# Fitting a minibinder to a Burkholderiaceae DUF4156 protein

The surface we are looking at spread across helices, strands and loops of a DUF4156 domain-containing protein from a Burkholderiaceae bacterium, mixing nonpolar patches with charged side chains. A 94-residue minibinder covered it with helices, a short strand and an acidic loop.

The target: MKKPTKLLLGLMCATPLVASAVTHYTVAHTRIHGQDVIIFPVSGKMKAVPSSDKEALVRGLTRCANSAGLSGRAVIAWPNHNGTVGAYGPKKVIPHFETINMNWVTQRVNKKLACD

The starting binder, our first lead: DLEREAASMSAESLLALLRKAMSDEKYSAKAFRIVFRAAIRRATSSSSSSAADDDDDDDDFDDLDNDDDDQAGGGAGADDFAFFQELLKIMSYN

All structures and binding effects here were computed, and would need experiments to confirm them.

## 1. A21→L, R37→E and D70→Q

We began with three substitutions. Binder R37 formed a salt bridge with target D53, while A21 and D70 only grazed target K45 and S51. The resulting complex was predicted to be looser than with the current lead.

No reliable pose emerged. Placing glutamate near an aspartate could cause repulsion, though that substitution was not tested alone.

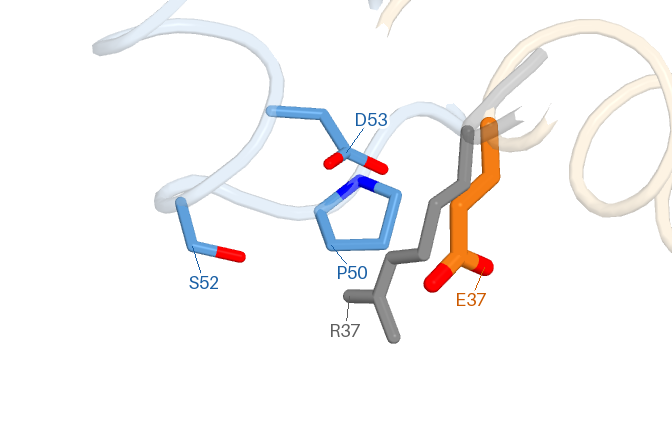
R37→E near target P50, S52 and D53, with the old side chain gray, the new one orange and target residues blue. Each close-up shows one of several predicted models, with close polar atoms joined by dashes; some don't hold up in repeat predictions, and the text doesn't count them.

## 2. Q71→L

The binder's loop residue Q71 brushed target S52. With leucine there, the predicted interface was about as good as the current lead's. L71 found no stable partner, suggesting that this position contributed little.

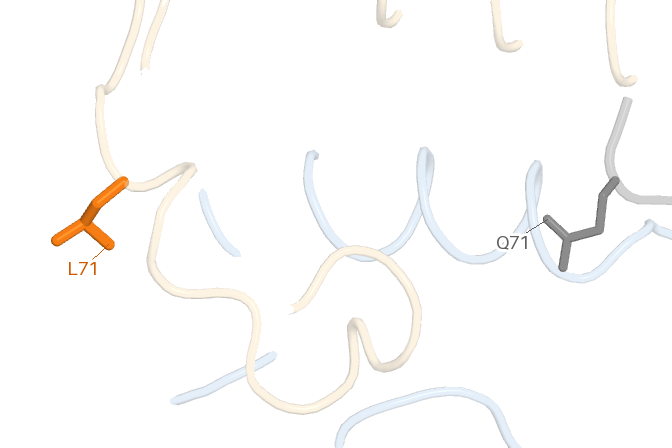
Q71→L, with no target residue close enough to draw.

## 3. S92→T

Binder S92 lightly touched target P41, V42 and S43. With threonine, the modelled association was on par with the current lead. T92 also grazed target Y25, but the extra methyl group apparently found nothing substantial to fill.

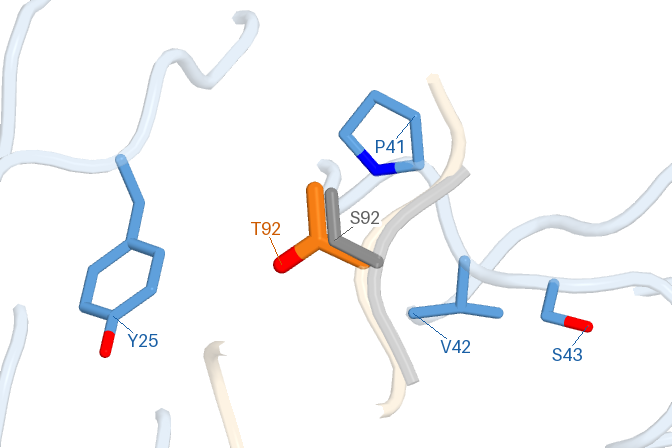
S92→T beside target Y25, P41, V42 and S43.

## 4. R33→L, D67→Q and E86→L

Binder R33 lay against target A48 and P50, D67 paired with target K47, and E86 skimmed target Y25. When all three were replaced, the predicted complex was weaker.

Its pose was uncertain. Losing the charge pair with target K47 may have mattered, but we could not separate the substitutions.

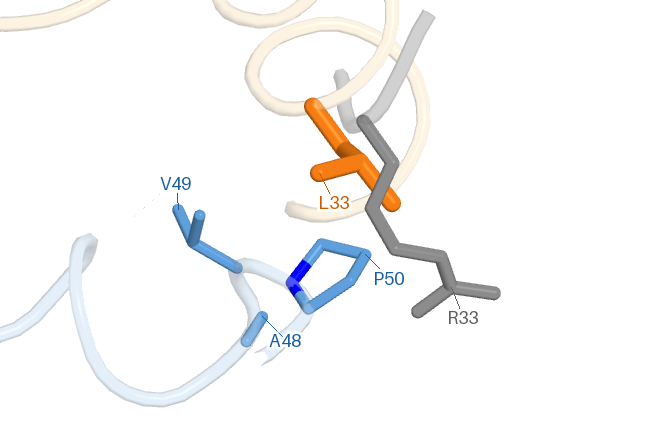
R33→L beside target A48, V49 and P50.

## 5. F36→H, L64→E and K89→M

Binder F36 rested on target M46 and V49. L64 nestled among target G86, I94, F97 and E98, with a backbone bond to A87, while binder K89 contacted target Y25. In silico, this design looked like a large downgrade.

No dependable pose remained. Two hydrophobic contacts had been handed to polar side chains, a plausible cause, though neither was isolated.

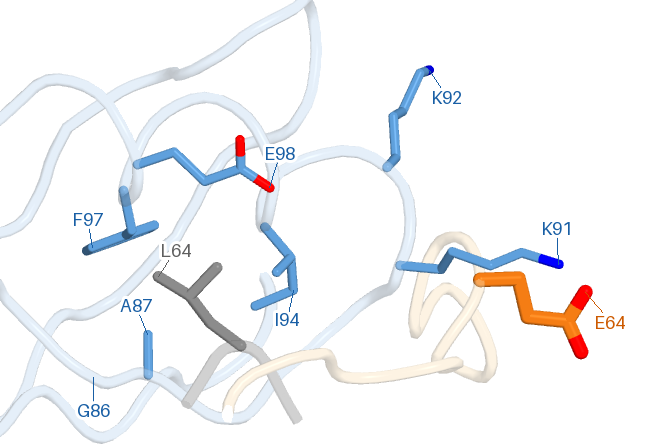
L64→E overlaid on the earlier pose, near target A87, I94, F97 and E98.

## 6. R37→Y

This design changed only binder R37, the salt-bridge partner of target D53. The complex with tyrosine was predicted to be looser than with the current lead.

Y37 still lay against target D53, but the charge pair was gone. Together with the glutamate design, this suggested that positive charge mattered here.

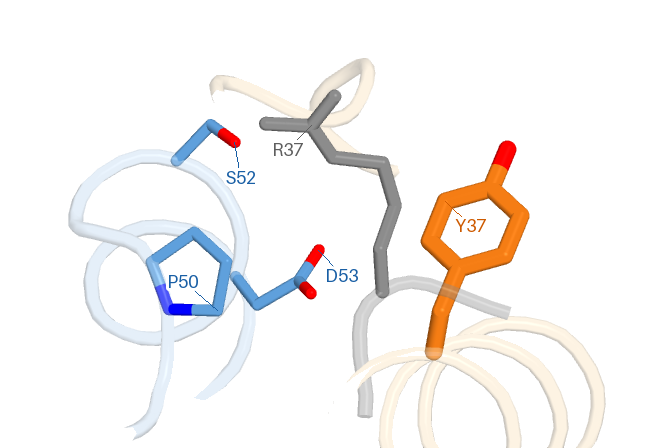
R37→Y near target P50, S52 and D53.

## 7. G77→Q

Binder G77, in a loop, just reached target R63. With glutamine, the computed interface was roughly equal to the current lead's. The pose shifted and Q77 held no lasting contact, so the added side chain seemed to offer nothing.

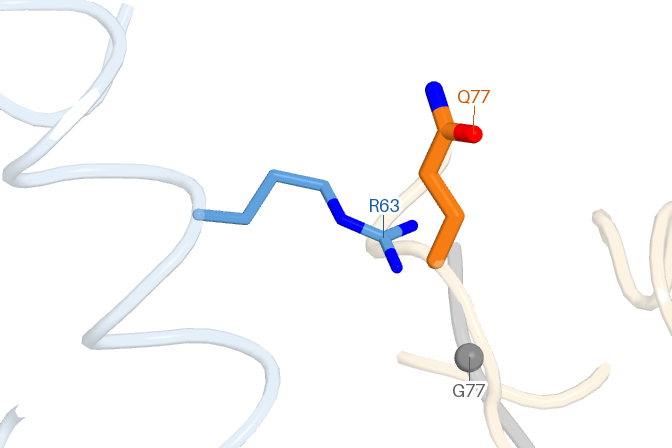
G77→Q near target R63.

## 8. G73→H

Binder G73 had no consistent target partner. For the histidine design, predicted association matched the current lead. H73 found no partner either, as we might expect of a loop position away from the interface.

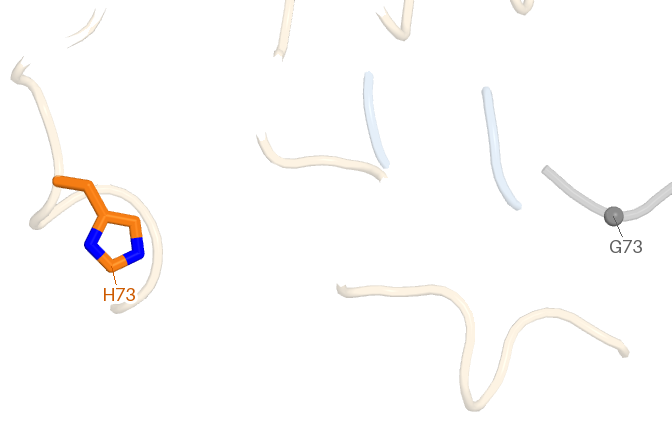
G73→H, with no target residue within drawing range.

## 9. L64→D, D65→T and M91→W

Binder L64 occupied the patch around target I94 and F97, and D65 bonded to target K47 and W78. M91 touched target M46 and L57, with a backbone bond to S43. With these substitutions, the modelled complex was weaker.

The pose moved: D64 only grazed target R73, T65 disengaged, and W91 kept target S43 and M46 but lost L57. As before, an acid at binder position 64 probably suited its greasy surroundings poorly, although the other substitutions could have contributed.

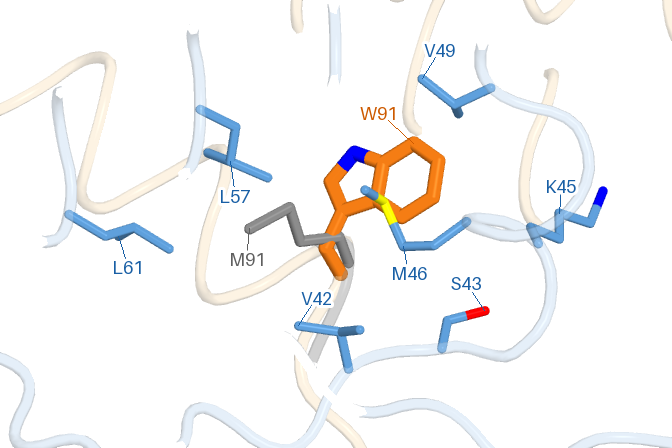
M91→W among target V42, S43, M46, L57 and L61.

## 10. D55→E

Binder D55 made no regular contact with the target. Computationally, glutamate looked like a wash. The longer acid just reached target R59, apparently too lightly to matter.

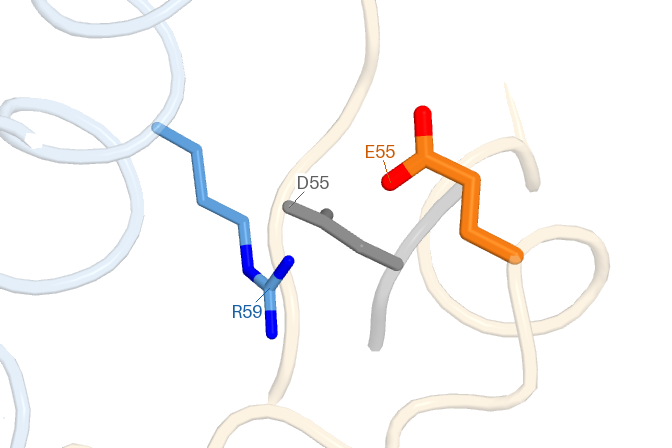
D55→E near target R59.

## 11. M91→I

Here binder M91, lying on target M46 and L57, changed alone. The complex with isoleucine was predicted to be tighter, and this design became the current lead.

I91 kept both contacts and the backbone bond to target S43. Elsewhere, binder I40 gained target D53 while binder F61 lost target R73. The contacts did not clearly explain the gain; perhaps a compact, less flexible side chain fitted better than methionine or bulky tryptophan.

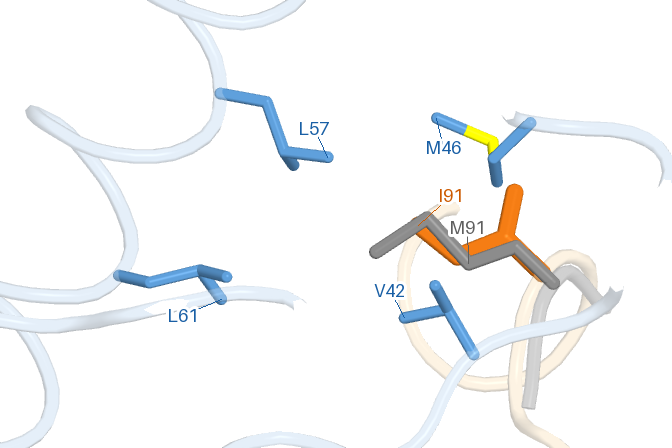
M91→I among target V42, M46, L57 and L61.

## 12. F61→Y

In the current lead, binder F61 sat in the short strand and leaned on target E55. With tyrosine, the predicted interface was better, so we carried this substitution forward too.

Y61 touched target E55, V58, Y88, G89 and P90, and binder R37 gained a hydrogen bond to target S52. Tyrosine keeps the ring and adds a hydroxyl, which may have seated it better on this partly polar surface.

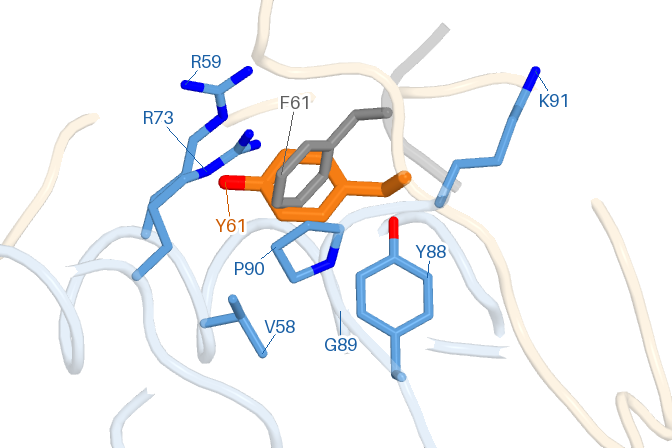
F61→Y among target V58, R73, Y88, G89 and P90.

## 13. D63→E

Binder D63 hydrogen-bonded to target S51, formed a salt bridge with K54 and touched Y88. With glutamate, the modelled association was disfavored relative to the current lead.

E63 kept all those partners and added target W78, while binder F81 lost target C115. The local contacts did not explain the setback, a reminder that touching more need not help.

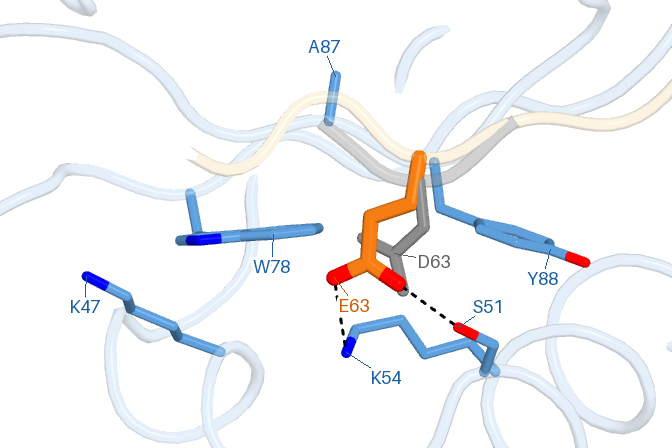
D63→E among target S51, K54, W78 and Y88.

## 14. D58→Q

Binder D58 now only brushed target R73. When glutamine was introduced, the predicted complex was essentially no different. Q58 had no steady partner, suggesting that this marginal contact was dispensable.

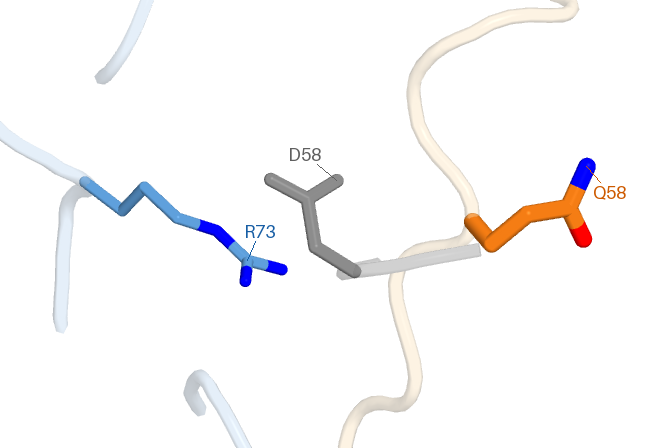
D58→Q near target R73.

## 15. F84→W

Binder F84 lay across the target helix at L57, G60 and L61. In the calculation, tryptophan looked neither better nor worse.

W84 retained target L57 and G60 but lost L61, and binder D79 gained a salt bridge with target R63. The site seemed to tolerate a larger ring without rewarding it.

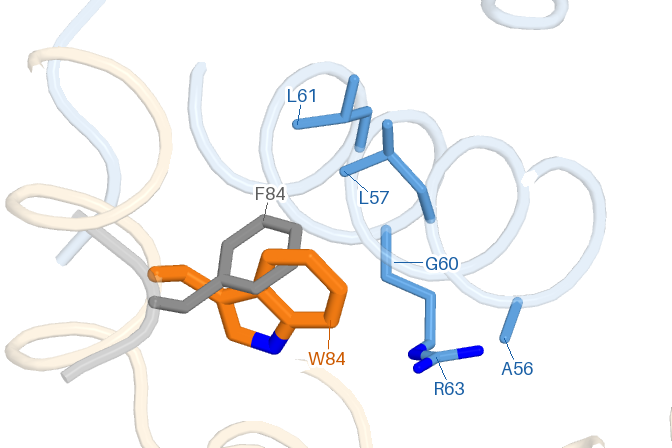
F84→W against target L57, G60, L61 and R63.

## 16. D62→E, Q85→N and L88→M

Binder D62 shared a backbone bond with target G89 and touched K91 and I94. Binder Q85 bridged target Y25 and C115, and L88 rested on target Y25 and L61. The complex bearing these substitutions was predicted to be tighter, and all three entered the current lead.

E62 kept target G89 and K91 but released I94. N85 hydrogen-bonded to target Y25 and the C115 backbone, and also touched A114. M88 kept target Y25 and traded L61 for F40 and L57. Elsewhere, binder D57 and D58 engaged target R73 and R59, respectively. Flexible methionine may have fitted its hollow better, but the credit belonged to the group.

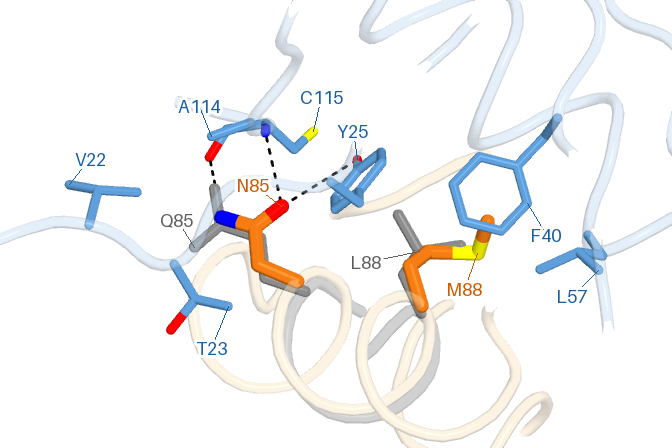
Q85→N and L88→M near target Y25, F40, L57, A114 and C115.

## 17. D63→V

We returned to binder D63, still contacting target S51, K54 and Y88. With valine, the computed interface was about equal to the current lead's.

V63 gave up the polar bonds and rested on target W78 and Y88, while binder D69 took over bonding to target S51. The salt bridge thus appeared replaceable. Since glutamate had kept it and fared worse, shortness may have mattered more than charge.

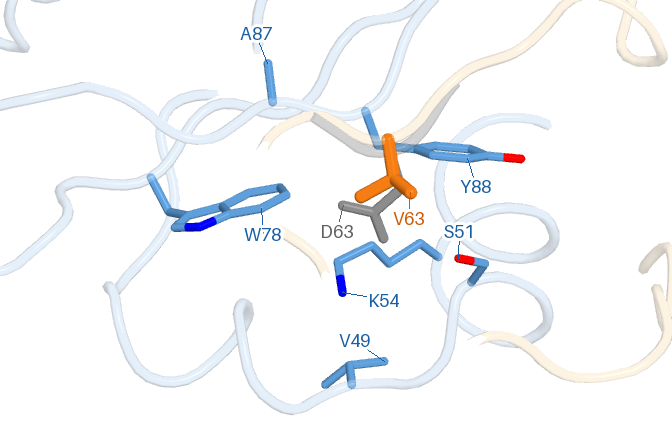
D63→V among target S51, K54, W78 and Y88.

## 18. D65→N

Binder D65 touched target K47 and hydrogen-bonded to W78. With asparagine, predicted association was level with the current lead. N65 merely skimmed target K47 and N80, so the original contacts were probably not essential.

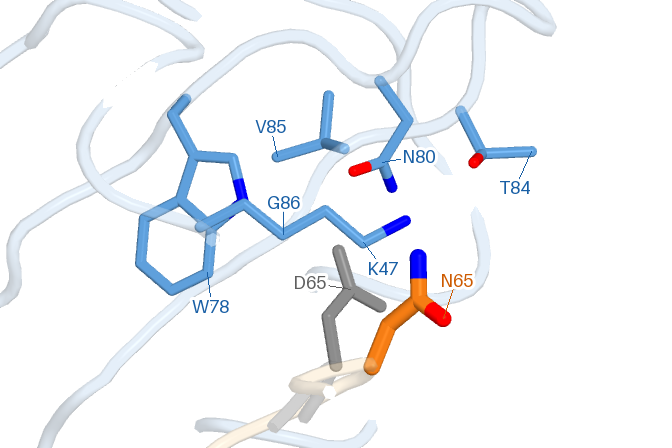
D65→N near target K47, W78 and N80.

## 19. D56→V, D63→N and F84→A

Binder D56 had no stable partner, and D63 held target S51, K54 and Y88. Binder F84 covered target L57, G60, L61, C64 and C115. With these substitutions, the predicted complex was much weaker.

V56 reached target R59 and R63, N63 lost the salt bridge, and A84 lost contact altogether. Because valine had shown that bridge to be expendable, removing the ring was the likeliest cause, though it was not isolated.

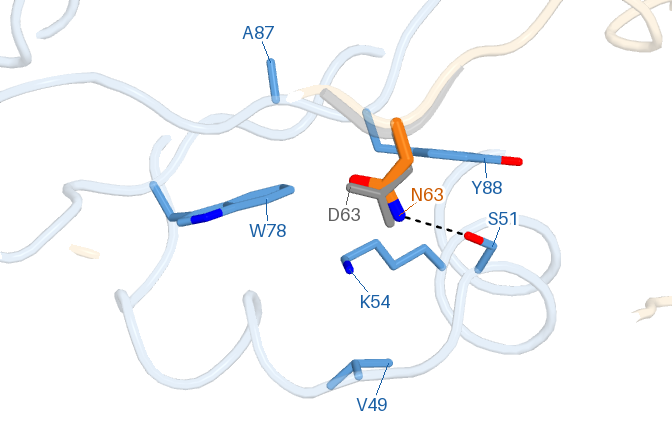
D63→N among target S51, K54, W78 and Y88.

## What the predictions favored

The best binder was design 16, carrying Y61, E62, N85, M88 and I91. It was predicted to bind far better than the start, with a confidently modelled interface.

Its sequence: DLEREAASMSAESLLALLRKAMSDEKYSAKAFRIVFRAAIRRATSSSSSSAADDDDDDDDYEDLDNDDDDQAGGGAGADDFAFFNELMKIISYN

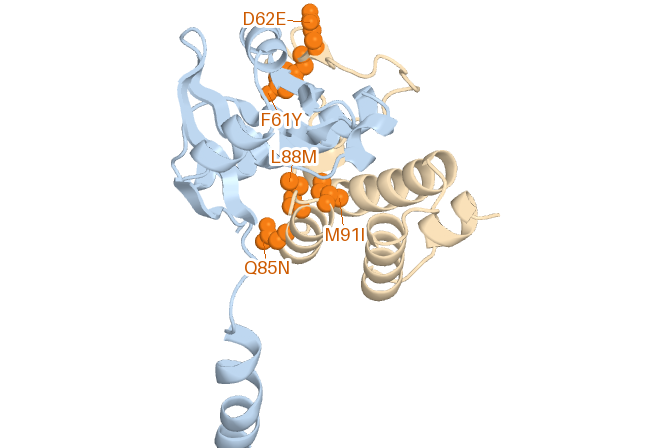
The final complex, with the target pale blue, the binder pale orange and side chains differing from the start as orange spheres.

The predictions favored hydrophobic cover for the target's nonpolar patches: binder F32, F36 and a compact I91 around target M46, an aromatic at binder 84 over target L57 and G60, and binder L64 against target I94 and F97. Tyrosine was preferred at binder 61, beside target V58 and Y88. Binder Y93 lay on target P41, P79 and M102 but was never varied.

Among polar contacts, they favored a positive side chain at binder 37 facing target D53, and a short one, aspartate or valine, at binder 63. Binder E62, N85 and M88 were supported as a set, while single substitutions in the peripheral loops made little difference. The things to avoid were removing the charge at binder 37, glutamate at 63 and, judging from combined substitutions only, acids at 64 or alanine at 84.